A leucine exposed on a helix, among lysines, an arginine and small polar residues, distinguished this site on an archaeal nucleotidyltransferase domain protein.

Target sequence: MFVVAVAYVKTIAQFKDRLVKEFEDWIESIVLYGSVAKNKTHRNSDIDILLVTRDNDKRLYDKISKIRTKIDLENNTLTSLVHMSSEELERYIKLGSPFVKSVAEEGVILYDSGIFKKFRESLVIKG

Starting minibinder, 64 residues: QEKVHLEGNLGSKEYLRRNIRRLLDVLVRNGKISEALKEKIVSSDVDNLMDIYEVLYKMYDAIQ

Computed backbone of the complex, before any changes:
């Protein structure tokens, strides 16, 4: 349904723009994944976001989660937010996490300091 | 005007989920939240229940 696609686009743009504007110095990467990133949305699809940050500052994460919740409820969407620090991302890469590999292969980078692009490039070289 | 009974123990995840469901029921009936979103919130193990409650309560309060 066309209305559903518009709500997803609106939520994603608003969320990315707010995060970059307010938290740019803390955010390393914002990556869209899952059914929306693969353009295979259903009426009940979640918006799936991987948020990579410099560290695990809970106060900053809590502020971002409140922004996510407000935008979601205003637009009738639901965003699943998976958060990790850049150090945790590196550890998951070393451990061969299927999740992180899937996000790197199929995700849409909304914002990146360079850390996620480097990881994605390393997967192409190895394959 | 549609009043909802809210339980006061928001520290309990069980009571918090019940209050969220009650607010969602009202907001769906009033066209403010879609039935699809209500079902997602109710059936999902989301990590932002208190944030959801706070926003839903403001939406509910605005239509009283």
């Amino acid at each position: 349904m066309f209305v559903v696609a518009v709500a997803y686009v609106k939520t994603i743009a608003q969320f990315k723009d707010r995060l970059v504007k307010e938290f740019e110095d803390w955010i390393e990467s914002i990556v869209l994944y899952g059914s929306v990133a693969k353009n295979k949305t259903h009426r009940n699809s979640d918006i799936d976001i991987l948020l990579v940050t410099r560290d695990n500052d809970k106060r900053l994460y809590d502020k971002i989660s409140k922004i996510r919740t407000k935008i979601d409820l205003e637009n009738n969407t639901l965003t699943s937010l998976v958060h990790m620090s850049s150090e945790e991302l590196e550890r998951y890469i070393k451990l061969g996490s299927p999740f992180v590999k899937s996000v790197a292969e199929e995700g849409v980078i909304l914002y990146d300091s360079g850390i996620f692009k480097k990881f994605r490039e390393s997967l192409v070289i190895k394959g | 005007q549609e009043k909802v009974h809210l339980e006061g123990n928001l520290g309990s995840k069980e009571y918090l989920r019940r209050n969220i469901r009650r607010l969602l029921d009202v907001l769906v009936r009033n066209g403010k939240i879609s039935e699809a979103l209500k079902e997602k919130i109710v059936s999902s193990d989301v990590d932002n229940l208190m944030d959801i409650y706070e926003v839903l309560y403001k939406m509910y309060d605005a239509i009283q």

All structures and outcomes here were model predictions, and none was tested by experiment.

That leucine, the target's Leu73, initially lay against Leu37 of the binder's second helix and Val55 and Leu56 of its third. The binder's Asp47 paired with target Arg68, and its Asp51 and Glu54 with target Lys66, while its Lys40 reached the loops bearing target Asn44 and Leu78. Each round mutated the best design so far, called the parent sequence.

## Round 1: Positions 25 and 40

In the predictions, Asp25→Glu with Lys40→Arg appeared to boost binding. Position 25, in the binder's first helix, made no lasting contact in either form. Arg40 preserved the lysine's packing against target Asn44 and Leu78 and its hydrogen bond to the Ser45 backbone, and added a bond to the Asn44 backbone and a salt bridge with Asp46. The guanidinium group, able to serve several partners at once, probably accounted for the gain, though it was not tested alone. Both mutations were kept.

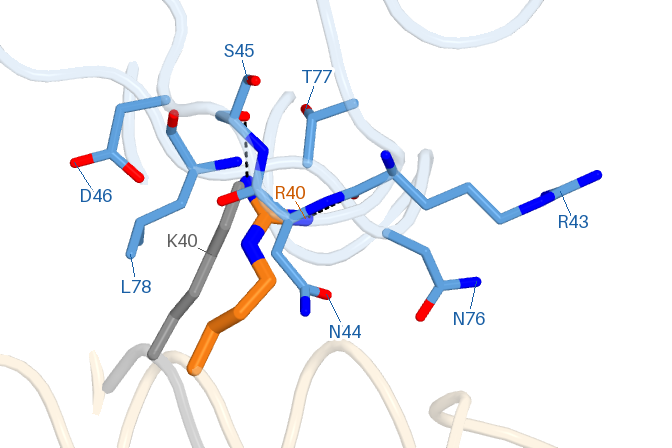
Lys40→Arg, with the old side chain in gray, the new in orange, and target residues including Asn44, Asp46 and Leu78 in blue. The close-ups each come from a single predicted structure, whose polar contacts are dashed; the text counts only contacts that most of the models share.

## Round 2: Position 56

Binding was modelled for Leu56→Ile, which hurt it severely. The leucine had rested against target Leu73, whereas the variant could not be placed reliably and was discarded. Isoleucine branches at the β-carbon, next to the backbone, and may have fitted the third helix poorly.

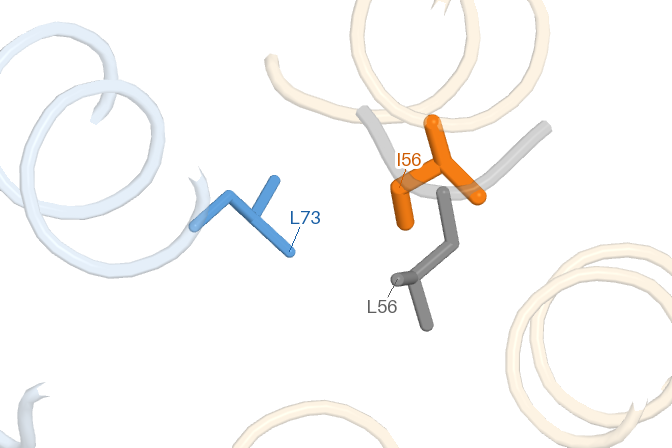
Leu56→Ile beside target Leu73.

## Round 3: Position 52

After Ile52→Leu, predicted binding fell far below that of the parent sequence, which was retained. Ile52, in the third helix, had packed against target Thr69; with leucine, no dependable complex emerged. Since the two residues are isomers, shape apparently mattered here beyond hydrophobicity.

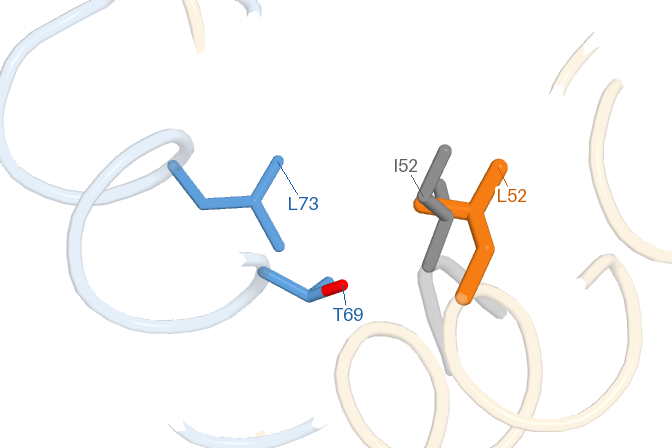
Ile52→Leu with target Thr69 and Leu73.

## Round 4: Positions 36 and 52

Ala36→Arg with Ile52→Met appeared in the calculations to compromise binding badly, and both were dropped. Ala36, in the second helix, had only grazed target Asn44, and the variant had no well-defined position on the target. Losing the isoleucine's fit against target Thr69 was again a plausible cause, although the arginine could have contributed.

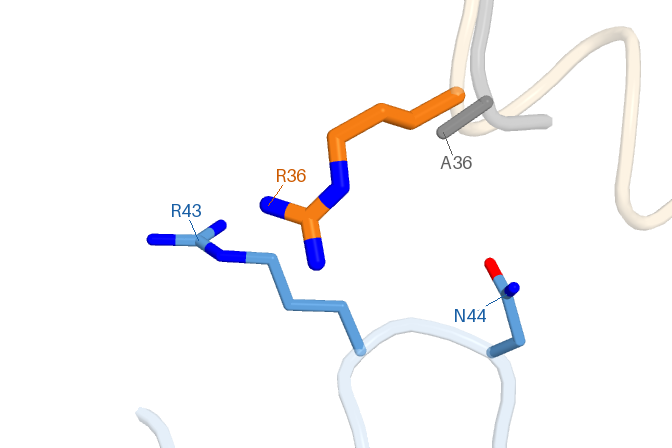
Ala36→Arg near target Arg43 and Asn44, with the variant laid onto the parent's pose.

## Round 5: Positions 37, 40 and 52

Leu37→Phe, Arg40→Phe and Ile52→Met were evaluated together and greatly weakened predicted binding. The binder adopted a different pose. Its Phe37 lay against target residues including Val9 and Ile12 instead of Asn76, and its Met52 met Val6 and Val9 instead of Thr69. Phe40 exchanged the arginine's polar network for a nonpolar target patch including Val4 and Val36. The added aromatic surface may have favored this other location. None of the mutations was kept.

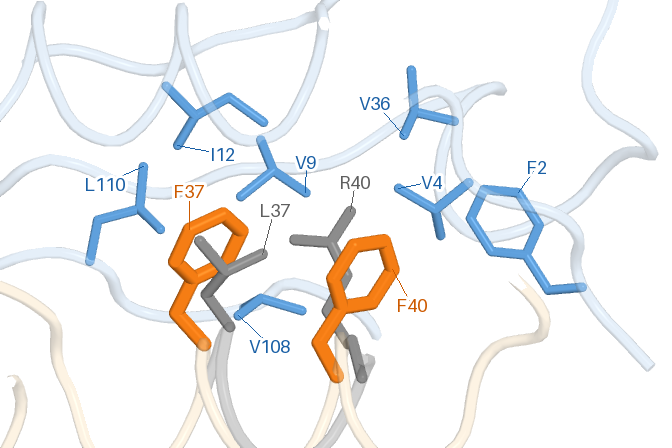
Arg40→Phe and Leu37→Phe among target Val4, Val9, Ile12 and Val108, with the old binder laid onto the new pose.

## Round 6: Positions 37 and 51

Computed binding moved sharply downward after Leu37→Ile and Asp51→Ser, so the parent sequence stood. Leu37 had touched target Asn76, while Asp51 had hydrogen-bonded to target Ser65 and paired with Lys66. No trustworthy arrangement replaced these contacts. Either the lost charge or a new β-branch in the second helix might have been responsible.

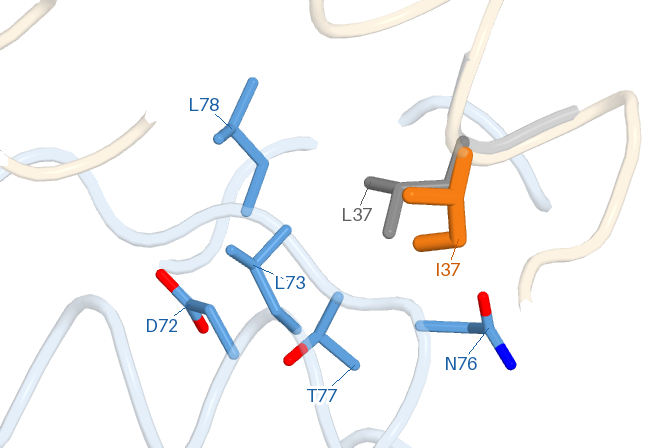
Leu37→Ile, superimposed on the parent's pose, near target Leu73, Asn76 and Leu78.

## Round 7: Position 59

According to the model, Met59→Arg strongly compromised binding, and it was rejected. This third-helix methionine had merely brushed target Leu73, yet its replacement left the docking uncertain. A charge beside the leucine may have been unwelcome, but so light a contact hardly explained so large a loss.

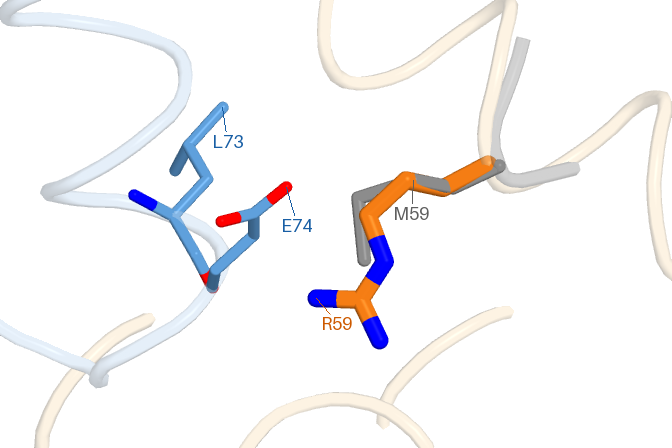
Met59→Arg, overlaid on the parent's pose, beside target Leu73 and Glu74.

## Round 8: Positions 33, 40 and 44

Binding was computed for Ile33→Thr, Arg40→Leu and Ser44→Asp, which together did it great harm. In the binder's loops, Ile33 had leaned on target Leu73 and Ser44 had skimmed target Leu78. The mutations made both more polar beside nonpolar partners, while removing Arg40's hydrogen bonds and salt bridge. Any of these could explain why no reliable complex was found, and all were abandoned.

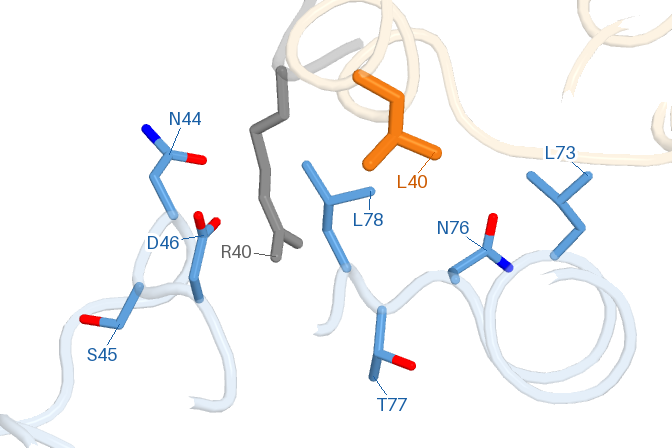
Arg40→Leu, placed on the parent's pose, with target Asn44, Ser45, Asp46 and Leu78.

## Round 9: Positions 51, 54 and 59

With Asp51→His, Glu54→Leu and Met59→Gln, expected binding dropped steeply, leaving the parent sequence in place. The third helix gave up both carboxylates that had paired with target Lys66, along with the methionine near target Leu73. Lost charge complementarity was a reasonable explanation, but the variant's placement was too doubtful to confirm it.

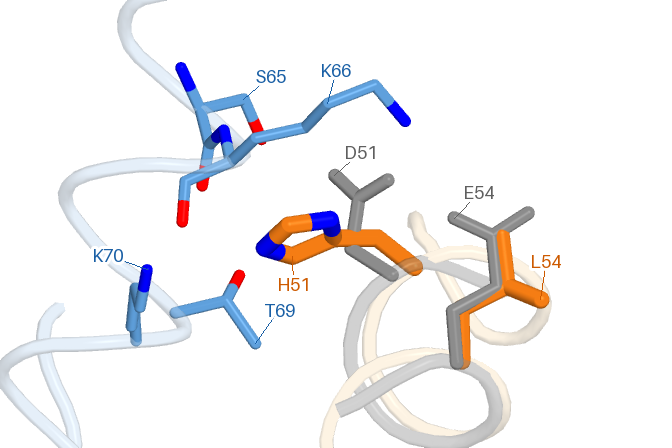
Asp51→His and Glu54→Leu, laid onto the parent's pose, facing target Ser65, Lys66, Thr69 and Lys70.

## Round 10: Positions 44 and 47

The loop mutations Ser44→Phe and Asp47→Pro appeared to damage modelled binding heavily, and neither survived. Proline removed the salt bridge to target Arg68 and would have constrained the backbone, while phenylalanine added bulk near target Leu78. No convincing binding mode remained, and these effects could not be separated.

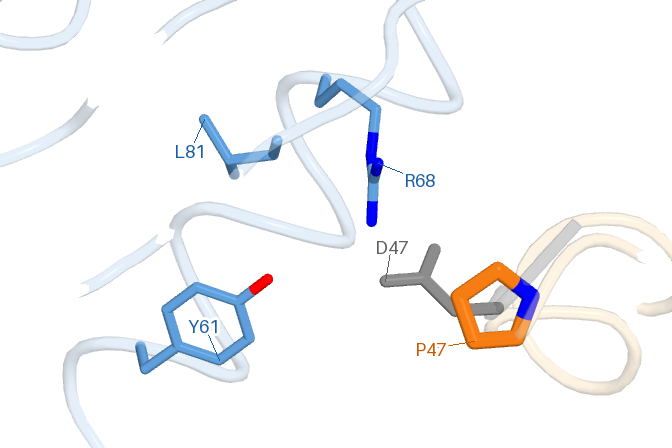
Asp47→Pro, superimposed on the parent's pose, with target Tyr61, Arg68 and Leu81.

## Round 11: Positions 47 and 56

When Asp47→Gln and Leu56→Val were evaluated, predicted binding suffered greatly. The variant lacked a credible docking and was set aside. Neutral glutamine could not reproduce the ion pair with target Arg68, and valine put a β-branch into the helix opposite target Leu73, as isoleucine had. Either might have sufficed.

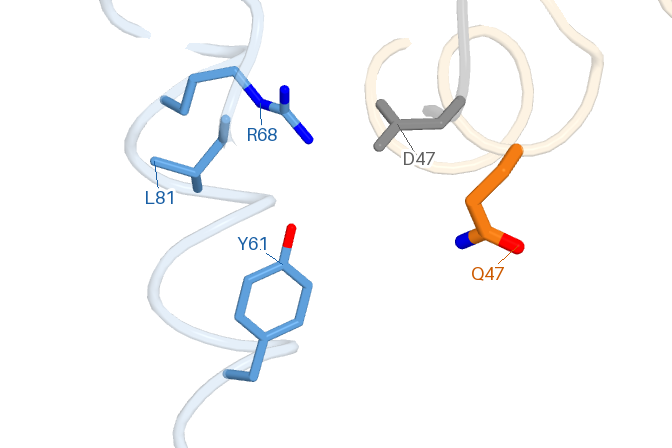
Asp47→Gln, overlaid on the parent's pose, near target Tyr61, Arg68 and Leu81.

## Round 12: Position 58

Predicted binding moved upward after Lys58→Glu, which joined the parent sequence. The third-helix lysine had made no steady contact, and the glutamate only lightly touched target Lys66 and Lys70. Elsewhere, binder Leu37 gained packing with target Leu78 and binder Val55 with Lys66, although Asp51 lost its salt bridge to that lysine. Exchanging a positive charge for a negative one near these lysines probably improved the electrostatics even without a tight ion pair.

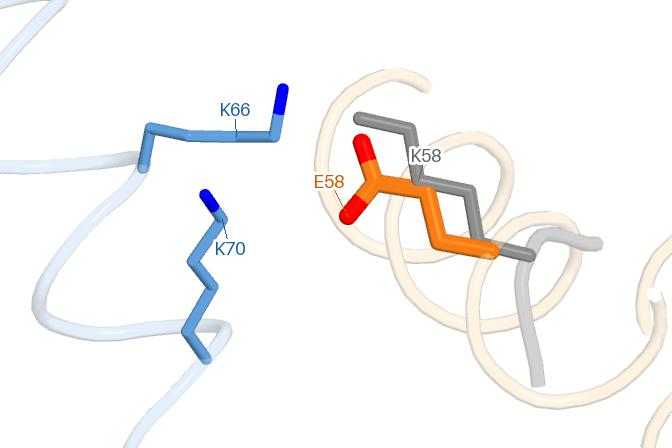
Lys58→Glu opposite target Lys66 and Lys70.

## Round 13: Positions 37, 40 and 58

In the model, Leu37→Val, Arg40→Lys and Glu58→Lys appeared to impair binding severely, and they were not adopted. The binder's position became indeterminate. Both lysines undid mutations from favorable rounds, while valine shortened a side chain that had reached target Leu73, Asn76 and Leu78. Because the starting design had docked with both lysines, some suspicion fell on Val37.

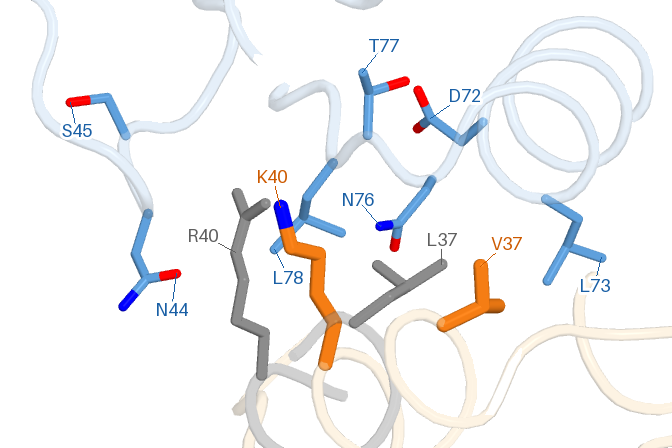
Arg40→Lys and Leu37→Val with target Asn44, Leu73, Asn76 and Leu78.

## Round 14: Positions 19, 46 and 56

Binding was modelled for Asn19→Gln, Val46→Leu and Leu56→Ala, which helped it, and all were carried forward. Position 19, in the first helix, had no steady target partner before or after. The longer loop residue Leu46 reached target Leu78, which valine had no longer engaged, and may have supplied the gain.

Ala56 scarcely met target Leu73, and packing was also lost between binder Ile33 and that leucine, and between binder Leu37 and target Leu78. Bulk at position 56 was thus dispensable in this setting, consistent with isoleucine and valine having suffered from their branching, since alanine suits a helix well.

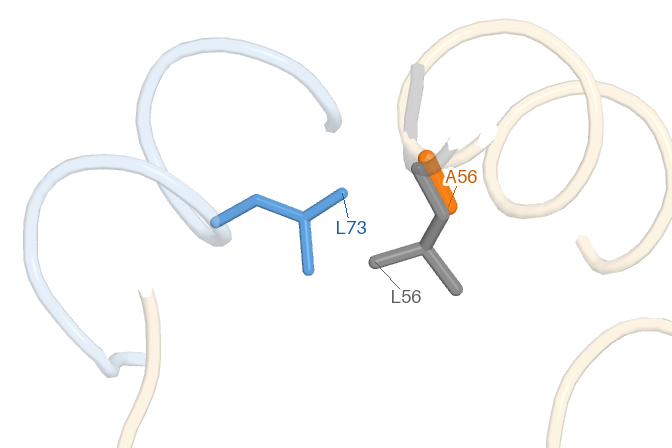
Leu56→Ala beside target Leu73.

## Round 15: Position 40

After Arg40→Ser, computed binding moved downward, and the parent sequence kept its arginine. Serine made only glancing contact with target Leu78 and lost the interactions with Asn44 and Asp46, presumably being too short and uncharged. The salt bridge that binder Glu58 had by then formed with target Lys66 also disappeared.

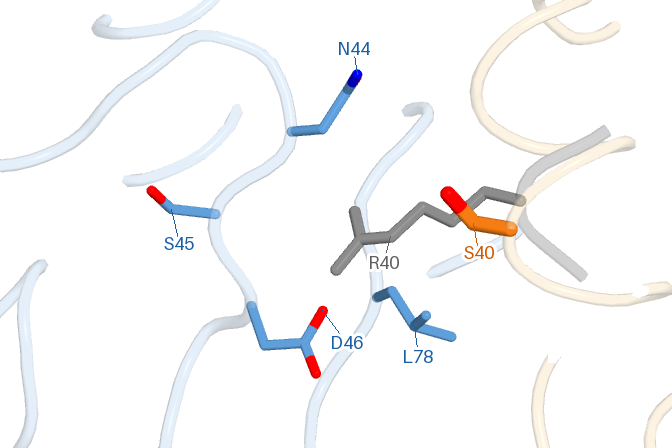
Arg40→Ser with target Asn44, Ser45, Asp46 and Leu78.

## Round 16: Positions 40 and 41

Arg40→Lys with Ile41→Thr appeared to cut predicted binding drastically, and both were discarded. The binder shifted: Lys40 left target Asn44 and Asp46 for hydrogen bonds with Ser80 and the Thr79 backbone, close to the like charge of Arg68. Its second-helix neighbor at position 41 stayed peripheral. Binder Asp47 traded target Arg68 for target Lys58, and binder Leu46 lost target Leu78. Positive charge alone seemed insufficient to anchor position 40, though the threonine may have shared responsibility.

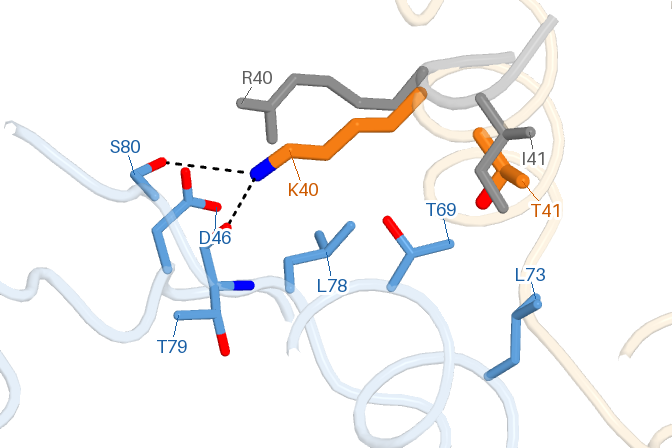
Arg40→Lys and Ile41→Thr near target Leu73, Leu78, Thr79 and Ser80, with the old binder laid onto the new pose.

## Round 17: Positions 54 and 58

Glu54→Met and Glu58→Arg were evaluated as a pair and hurt predicted binding badly, so neither was retained. Both glutamates had formed salt bridges with target Lys66, and neither replacement held a lasting contact. Binder Asp51 regained its bridge to that lysine while Val55 lost its packing there. The remaining carboxylate apparently could not compensate for a less acidic helix face.

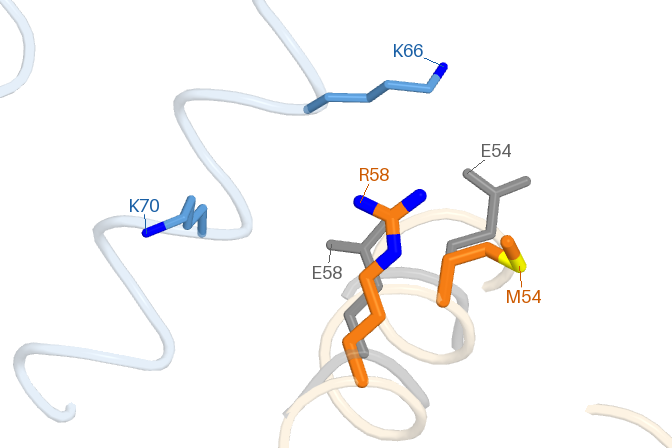
Glu58→Arg and Glu54→Met opposite target Lys66 and Lys70.

## The resulting design

The best design came from round 14 and was predicted to bind far better than the start, through a confidently modelled interface. It carried Asn19→Gln, Asp25→Glu, Lys40→Arg, Val46→Leu, Leu56→Ala and Lys58→Glu.

Final sequence: QEKVHLEGNLGSKEYLRRQIRRLLEVLVRNGKISEALKERIVSSDLDNLMDIYEVAYEMYDAIQ

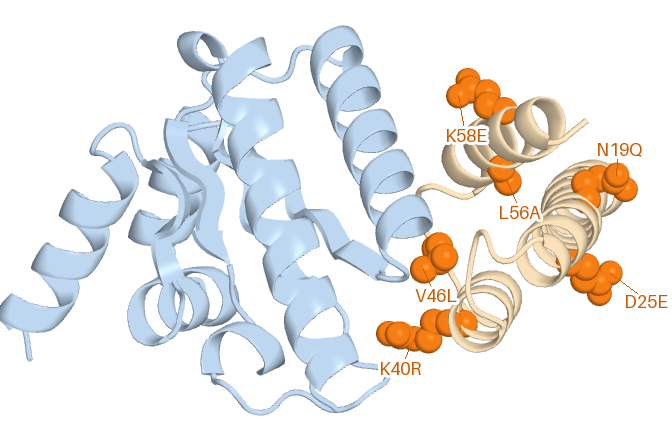
The whole final complex, with the target in pale blue, the binder in pale orange, and side chains that differ from the start as orange spheres.

The predictions favored a binder that met the target's basic helix with carboxylates: Asp47 for target Arg68, Asp51 for Ser65, and Glu54 and Glu58 for Lys66. At binder position 40 they favored arginine, which joined the target's Asn44 backbone and Asp46 while lying against Leu78. The favored nonpolar contacts set binder Leu37, Val55 and Met59 around target Leu73, Ile52 on Thr69 and, on less direct evidence, Leu46 on Leu78. Alanine sufficed at position 56.

Single mutations argued against serine at binder position 40, leucine at 52, isoleucine at 56 and arginine at 59. Combined mutations suggested, less firmly, avoiding β-branched residues at 37, aromatic rings at 37 and 40, and the removal of acids facing the target's Lys66 and Arg68.